A helical minibinder for a Leptolyngbya low-complexity protein

The binder covers a patch of neighbouring loops on the low-complexity protein from Leptolyngbya sp. Heron Island J, where tyrosines and aliphatic side chains lie among aspartates, serines and arginine. The binder has 86 residues and meets this surface with its first and fourth helices.

Target sequence: MTKENSTKGNAAMNIKRLGSLSVMIIVTWLGVQNTAFSQLRILSPRDRLLRYNECPRCDLIRTDLSYLDLRGADLRGADLRQADLSYSDLSYSDLRGADLRGAITEGTIFNFIRR

Starting binder: DNKERLLKIFKKMIEDAKKFLEEVKEKAKEKGFEEELAETVEEIKKAIERLDGLDPEAAASSKNGTELRRVAQKLKDIIAALDAAQ

The predicted pose of the binder on its target:
């Protein structure tokens, strides 16, 4: 649920998730929704990047950013040390000042990036 | 040259998506969710087959690359959910 939905008092009532029901609900929810992380009021750096395509000066150390469409992302000054960028598309992104030391870049597309 | 590299990446992502799908099927069976995930698995399988059947120019396109990334990420999310299940 979005955090706006959670303020209606219904967010907590998912009634105690049972194990097998939790998996089924999560899978169905991911298939219906394009945004998944509704219980946090403060977006993680990864969630901010996925939602807004921007995370300047973010701490993305060791973050799983694999298999993502990050075209045109604003990552200026981001700390991407040891992040997993494998098979992500960073074409046209702005990486000026970003720290990519130790990042996994197998299959990463860096066409037309700013550095 | 750039299209050849994009095609190589696309083909590797197809291989990875197929491996992720098999992992989903295996874990769904082990965790007892095979029936609940059957329709989702079949839909994803068809999407991978369609993407795998694209001609090289379509496979190198950003549109189809984005779609395949979404498929791969969806599979990774399902695997994580299955791993968390009791």
């Amino acid at each position: 649920m979005t955090k706006e939905n959670s303020t209606k008092g219904n967010a907590a009532m998912n009634i105690k998730r049972l194990g097998s029901l939790s998996v089924m609900i999560i899978v169905t929810w991911l298939g219906v929704q394009n945004t998944a992380f509704s219980q946090l009021r403060i977006l993680s750096p990864r969630d901010r990047l996925l939602r807004y395509n921007e995370c300047p000066r973010c701490d993305l150390i060791r973050t799983d950013l694999s298999y993502l469409d990050l075209r045109g992302a604003d990552l200026r000054g981001a700390d991407l040390r040891q992040a997993d960028l494998s098979y992500s598309d960073l074409s046209y992104s702005d990486l000026r000042g970003a720290d990519l030391r130790g990042a996994i870049t197998e299959g990463t597309i860096f066409n037309f990036i700013r550095r | 040259d750039n299209k050849e590299r994009l095609l190589k990446i696309f083909k590797k992502m197809i291989e990875d998506a197929k491996k992720f799908l098999e992992e989903v099927k295996e874990k769904a069976k082990e965790k007892g969710f095979e029936e609940e995930l059957a329709e989702t698995v079949e839909e994803i399988k068809k999407a991978i087959e369609r993407l795998d059947g694209l001609d090289p120019e379509a496979a190198a396109s950003s549109k189809n690359g984005t779609e395949l990334r979404r498929v791969a990420q969806k599979l990774k999310d399902i695997i994580a959910a299955l791993d968390a299940a009791q």

All structures and outcomes here are computed, with each substitution's effect judged from a modelled interface rather than measured. Each variant carries substitutions in the binder and is compared with the baseline, the best design up to that point.

Q: What happens when L37F, R69E and Q73L are combined? On binder helix 4, Arg69 rests against target Tyr67 and hydrogen-bonds to the backbone of target Tyr87, while Gln73 touches target Leu68. Leu37, on helix 2, has no consistent contact.

A: Predicted affinity is much lower, and the binder can no longer be placed reliably. Reversing the charge at position 69, near target aspartates, is a plausible cause, but this variant cannot separate the three substitutions.

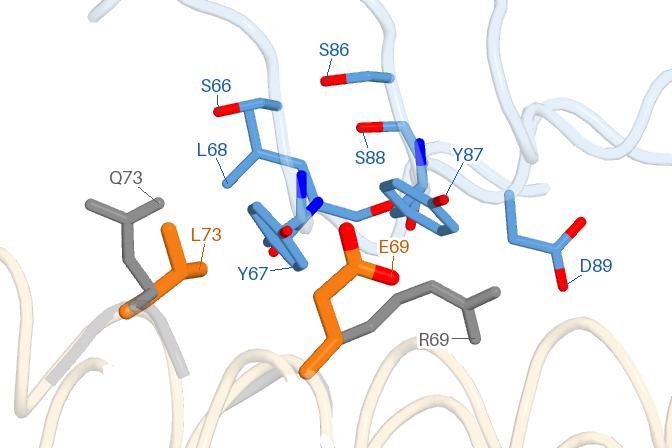
R69E and Q73L near target Tyr67, Leu68 and Tyr87, with old side chains gray, new ones orange and target residues blue. Only one of the repeated predictions is pictured each time, with dashes for its possible hydrogen bonds; a bond that most other predictions lack is treated as absent in the text.

Q: What does I9V do? Ile9, on binder helix 1, sits against target Tyr87, Gly107 and Ile109.

A: It is predicted to be very harmful, leaving no dependable binding arrangement. Valine is only one carbon smaller, so the full reach of isoleucine may matter here, as may valine's weaker preference for helices.

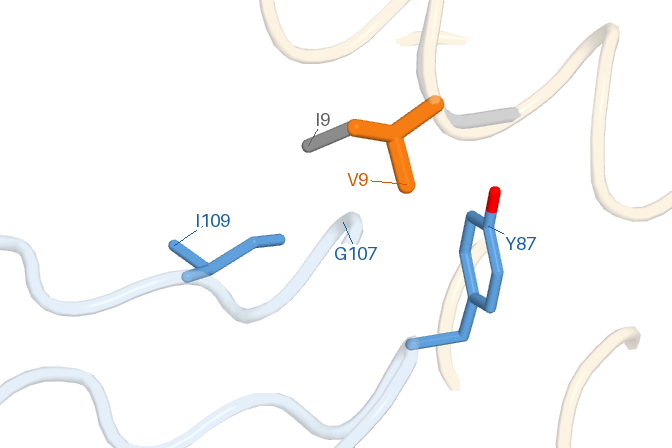
I9V beside target Tyr87, Gly107 and Ile109.

Q: How do K12V, D16F and F33L fare together? On helix 1, Lys12 lies against target Tyr87, and Asp16 touches and hydrogen-bonds to target Tyr67. Phe33, on helix 2, has no regular partner on the target.

A: The variant has far lower predicted affinity, and its placement is uncertain. Phenylalanine cannot make the aspartate's hydrogen bond, and valine is much shorter than lysine. Either could contribute, as could altered packing within the binder at position 33.

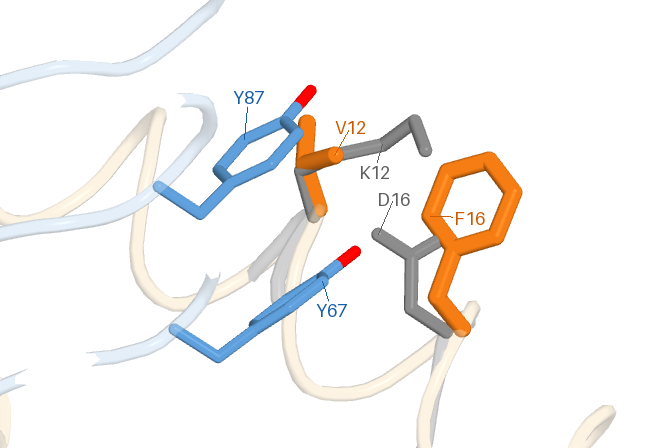
D16F and K12V beside target Tyr67 and Tyr87.

Q: What about E36D, R69K and L82I? Of the three original residues, only Arg69 steadily engages the target, at Tyr67 and the Tyr87 backbone. Glu36 is on binder helix 2 and Leu82 on helix 4.

A: The combination is predicted to be strongly harmful, and no trustworthy complex emerges. Lysine keeps the positive charge but lacks arginine's flat guanidinium group, which may be needed to pack and hydrogen-bond at once. Aspartate and isoleucine also suit helices less well than the residues they replace, so the cause stays open.

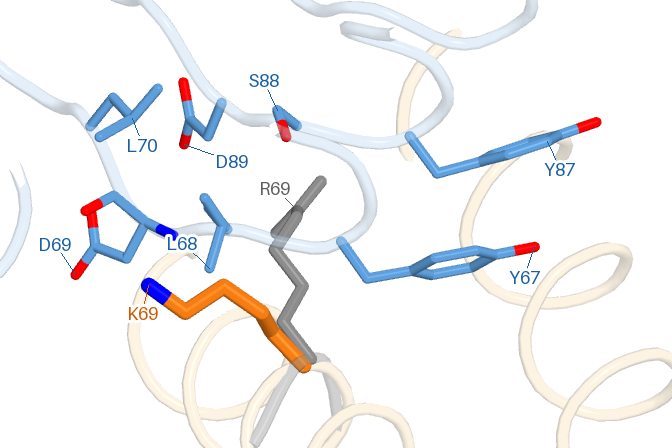
R69K among target Tyr67, Asp69, Tyr87 and Asp89.

Q: What follows from L6N? Leu6, early in binder helix 1, makes a hydrophobic contact with target Ile109.

A: Predicted affinity is about the same, and the starting design remains the baseline. The binder shifts, and Asn6 only grazes Ile109. This suggests that the leucine contact adds little, or that the shift makes up for its loss.

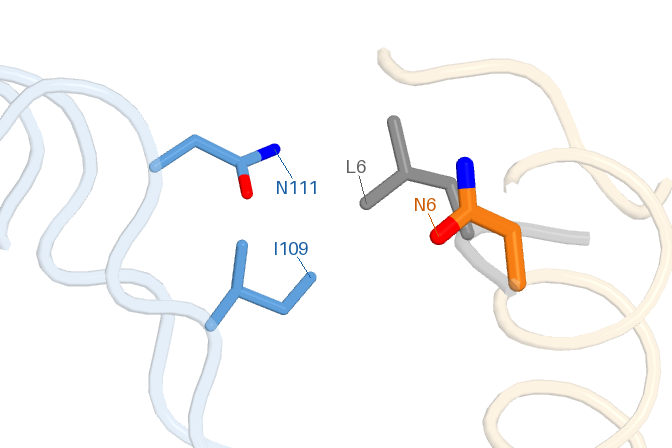
L6N near target Ile109 and Asn111.

Q: What is the effect of D16H, T66N and A85F? Asp16 touches and hydrogen-bonds to target Tyr67. Thr66, on helix 4, contacts target Asp69 and hydrogen-bonds to target Arg71. Ala85, in a loop at the binder's end, makes no lasting contact.

A: Predicted affinity is much higher, and all three substitutions enter the baseline. In the shifted complex, His16 keeps the hydrogen bond to Tyr67 and lies against target Tyr87. Asn66 still touches Asp69 but now hydrogen-bonds to target Asp89, and binder Arg69 gains contact with target Ser88 and Asp89. Phe85 finds no steady partner. The gain may come from fuller engagement of the Tyr87 loop and from removing a negative charge near an aspartate-rich surface, though no single substitution can be credited.

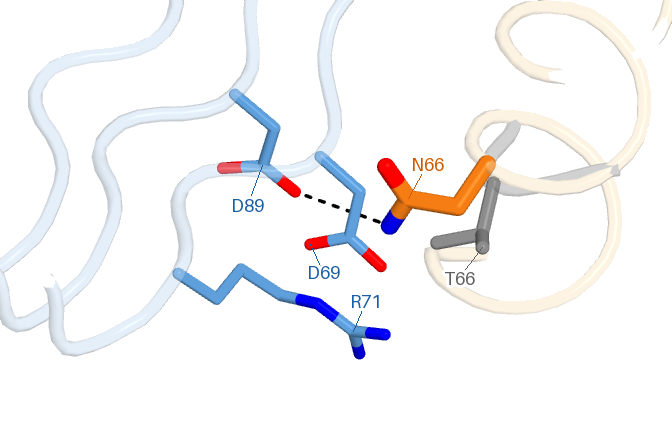
T66N with target Asp69, Arg71 and Asp89.

Q: How does I9S compare with this baseline? Binder Ile9 now rests on target Tyr87 and Gly107.

A: The substitution is predicted to be harmful. The binder moves, and the small, polar Ser9 hardly reaches either residue. Together with the valine result, this points to a need for hydrophobic bulk. The two were tested on different baselines, so the sizes of their losses do not rank serine against valine.

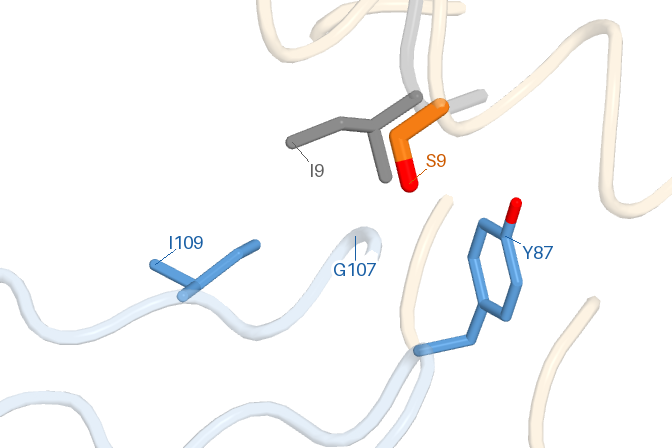
I9S beside target Tyr87, Gly107 and Ile109.

Q: What does N2E change? Asn2, at the start of binder helix 1, just brushes target Asn111.

A: It is predicted to be helpful and is carried forward. Glu2 hydrogen-bonds to Asn111, and as the binder adjusts, its Asn66 also settles against target Asp89. The longer side chain probably brings a hydrogen-bond acceptor within reach of the target's amide.

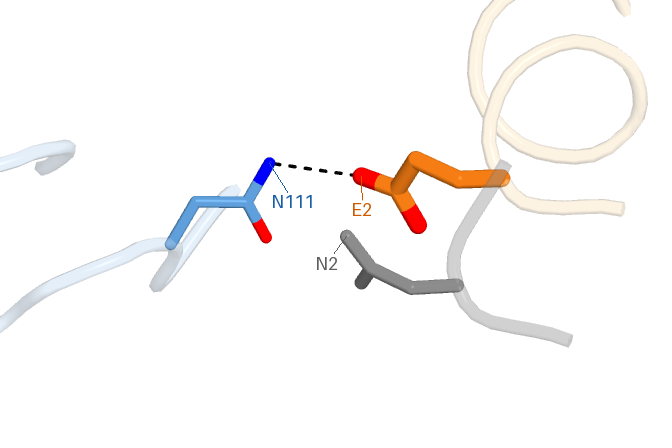
N2E next to target Asn111.

Q: What happens with E39F? Glu39 sits on binder helix 2, with no consistent target contact.

A: Predicted affinity is far lower, and the model cannot position the binder with confidence. The interface contacts do not explain this. An effect on the binder's own fold is possible but unproven.

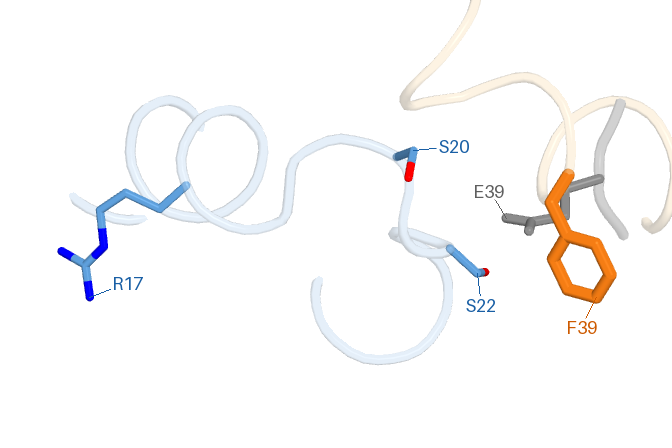
E39F with target Arg17, Ser20 and Ser22.

Q: And E35P, L37M and T40S, all on helix 2? In the current baseline, binder Leu37 touches target Val23, while Glu35 and Thr40 have no steady contacts.

A: The set is predicted to be harmless, but it brings no clear gain and is not kept. None of the new residues holds a target contact. The Val23 contact therefore seems dispensable, and even proline, which often disrupts helices, appears tolerated in this combination.

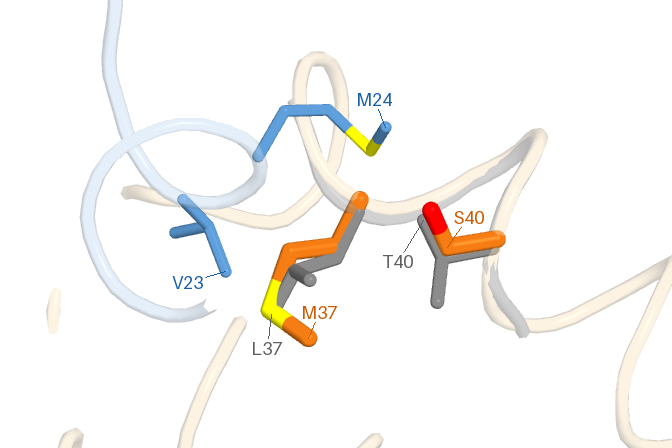
L37M and T40S near target Val23 and Met24.

Q: What does Q73R do? Gln73, on binder helix 4, leans on target Leu68.

A: Predicted affinity is higher, and this variant becomes the baseline. With a shift of the binder, Arg73 lies against target Tyr67 and Leu68, forms a salt bridge with target Asp64, and hydrogen-bonds to both the side chain and backbone of target Ser66. Arginine offers a long stem for packing and a charged tip rich in hydrogen-bond donors. These gains apparently outweigh any repulsion from nearby target Arg46.

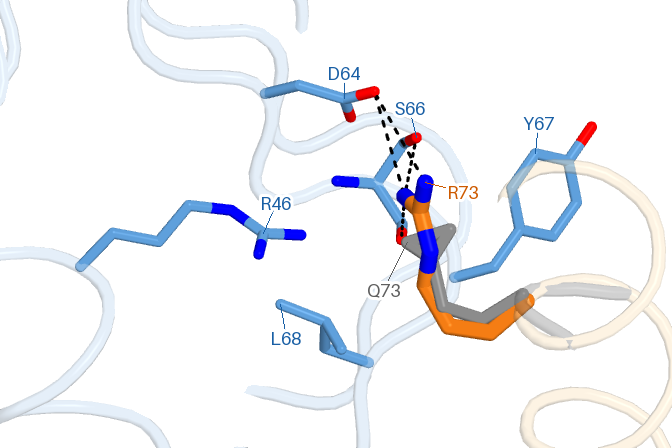
Q73R among target Arg46, Asp64, Ser66, Tyr67 and Leu68.

Q: What does R69E do on its own? Binder Arg69 now contacts target Tyr67, Ser88 and Asp89 and hydrogen-bonds to the backbone of target Tyr87.

A: It is predicted to be severely harmful, with no reliable placement of the binder. Glutamate cannot donate that hydrogen bond and is probably repelled by target Asp69 and Asp89. This variant isolates the importance of Arg69, which the earlier combinations containing R69E and R69K could only suggest.

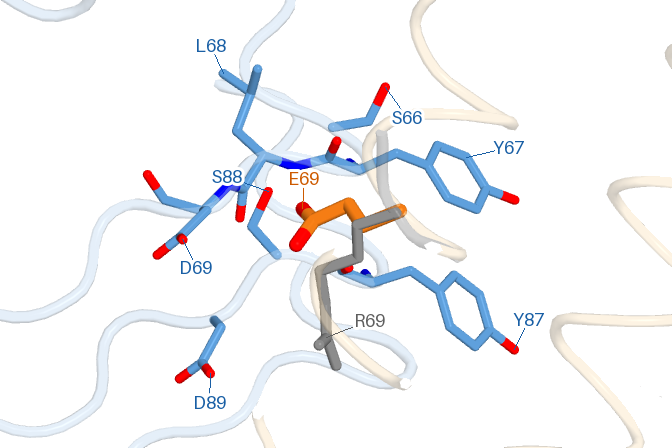
R69E among target Tyr67, Asp69, Tyr87, Ser88 and Asp89.

Q: How does H16I fare? Binder His16 hydrogen-bonds to target Tyr67 and rests against target Tyr87.

A: Predicted affinity is lower. Ile16 touches both tyrosines, but the hydrogen bond is gone, and in the shifted complex binder Asn66 no longer packs against target Asp89. Hydrophobic contact alone seems insufficient at position 16, a reading that also fits the earlier variant containing D16F.

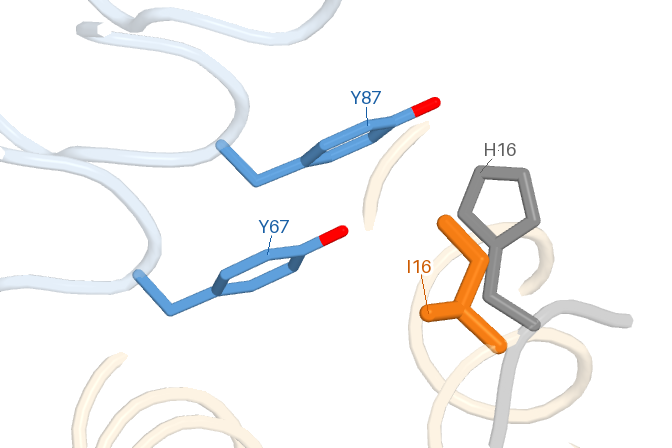
H16I beside target Tyr67 and Tyr87.

Q: What about M13I? Met13, on binder helix 1, contacts target Tyr67 and Tyr87.

A: Predicted affinity is essentially unchanged, so the baseline keeps methionine. Ile13 reaches both rings, and a shift lets binder Arg70 form a salt bridge with target Asp69, without a net gain. Isoleucine appears able to do much the same packing job.

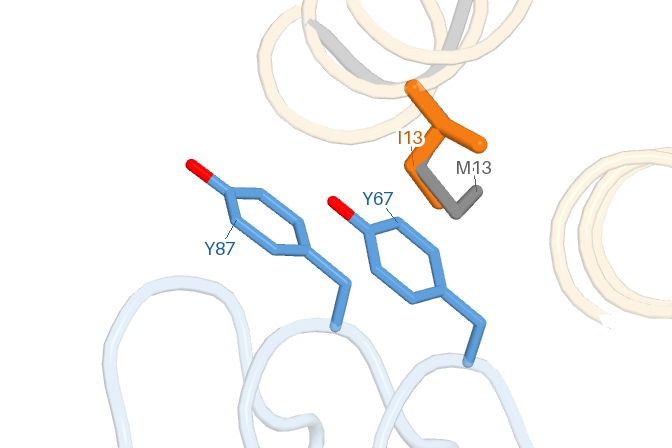
M13I beside target Tyr67 and Tyr87.

Q: What comes of M13L, L37H and S62Y together? Met13 touches those same two tyrosines, Leu37 has no stable contact in this baseline, and Ser62, on helix 4, hydrogen-bonds to target Arg71.

A: Together they are predicted to be very harmful. The binder sits in a different arrangement, in which none of the new residues steadily touches the target. A bulky tyrosine may not fit where serine meets Arg71, or leucine may have the wrong shape for a site that accepts methionine and isoleucine. An effect of His37 cannot be excluded.

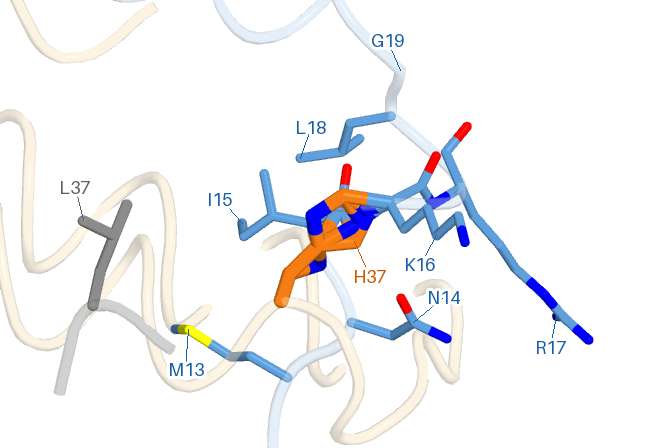
L37H with the target stretch from Met13 to Gly19.

Q: What is the effect of K12I? Lys12, on binder helix 1, lies against target Tyr87.

A: It is predicted to be harmless but offers no clear advantage, and lysine stays. Ile12 keeps the Tyr87 contact, while the binder shifts and its Arg70 again forms a salt bridge with target Asp69. The hydrocarbon part of lysine probably matters more here than its charge.

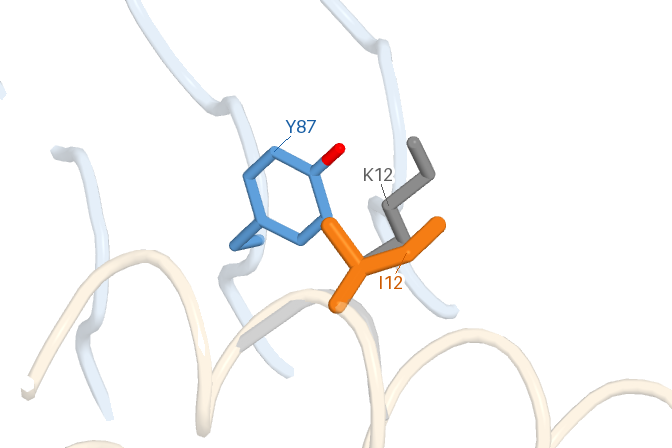
K12I next to target Tyr87.

The best design overall carries N2E, D16H, T66N, Q73R and A85F. Its predicted affinity is much higher than that of the starting binder, and its interface is modelled with confidence.

Final binder: DEKERLLKIFKKMIEHAKKFLEEVKEKAKEKGFEEELAETVEEIKKAIERLDGLDPEAAASSKNGNELRRVARKLKDIIAALDAFQ

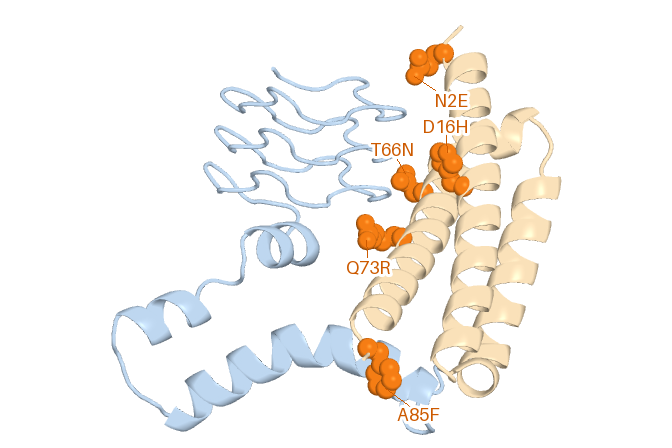
The whole final complex, with the target pale blue, the binder pale orange and side chains that differ from the start as orange spheres.

The predictions favor a binder that surrounds target Tyr67 and Tyr87 and makes polar contacts with the loops around them. On helix 1, this means a full-sized isoleucine at position 9, methionine or isoleucine at 13, and a residue at 16 that can both pack and hydrogen-bond, as histidine does. Glutamate at 2 extends the interface to target Asn111, while positions 6 and 12 tolerate the substitutions tried singly.

On helix 4, the predictions favor arginine at 69, facing target Tyr87 to Asp89, and at 73, facing target Asp64 and Ser66. Binder Ser62 and Asn66 supply further hydrogen bonds, though neither position was tested alone. Binder Phe20, Ala72 and Lys76 also contact Tyr67 but were never varied. The predictions argue against a negative charge at 69, a smaller side chain at 9, a purely hydrophobic one at 16, and phenylalanine at 39, even though that position lies outside the modelled interface.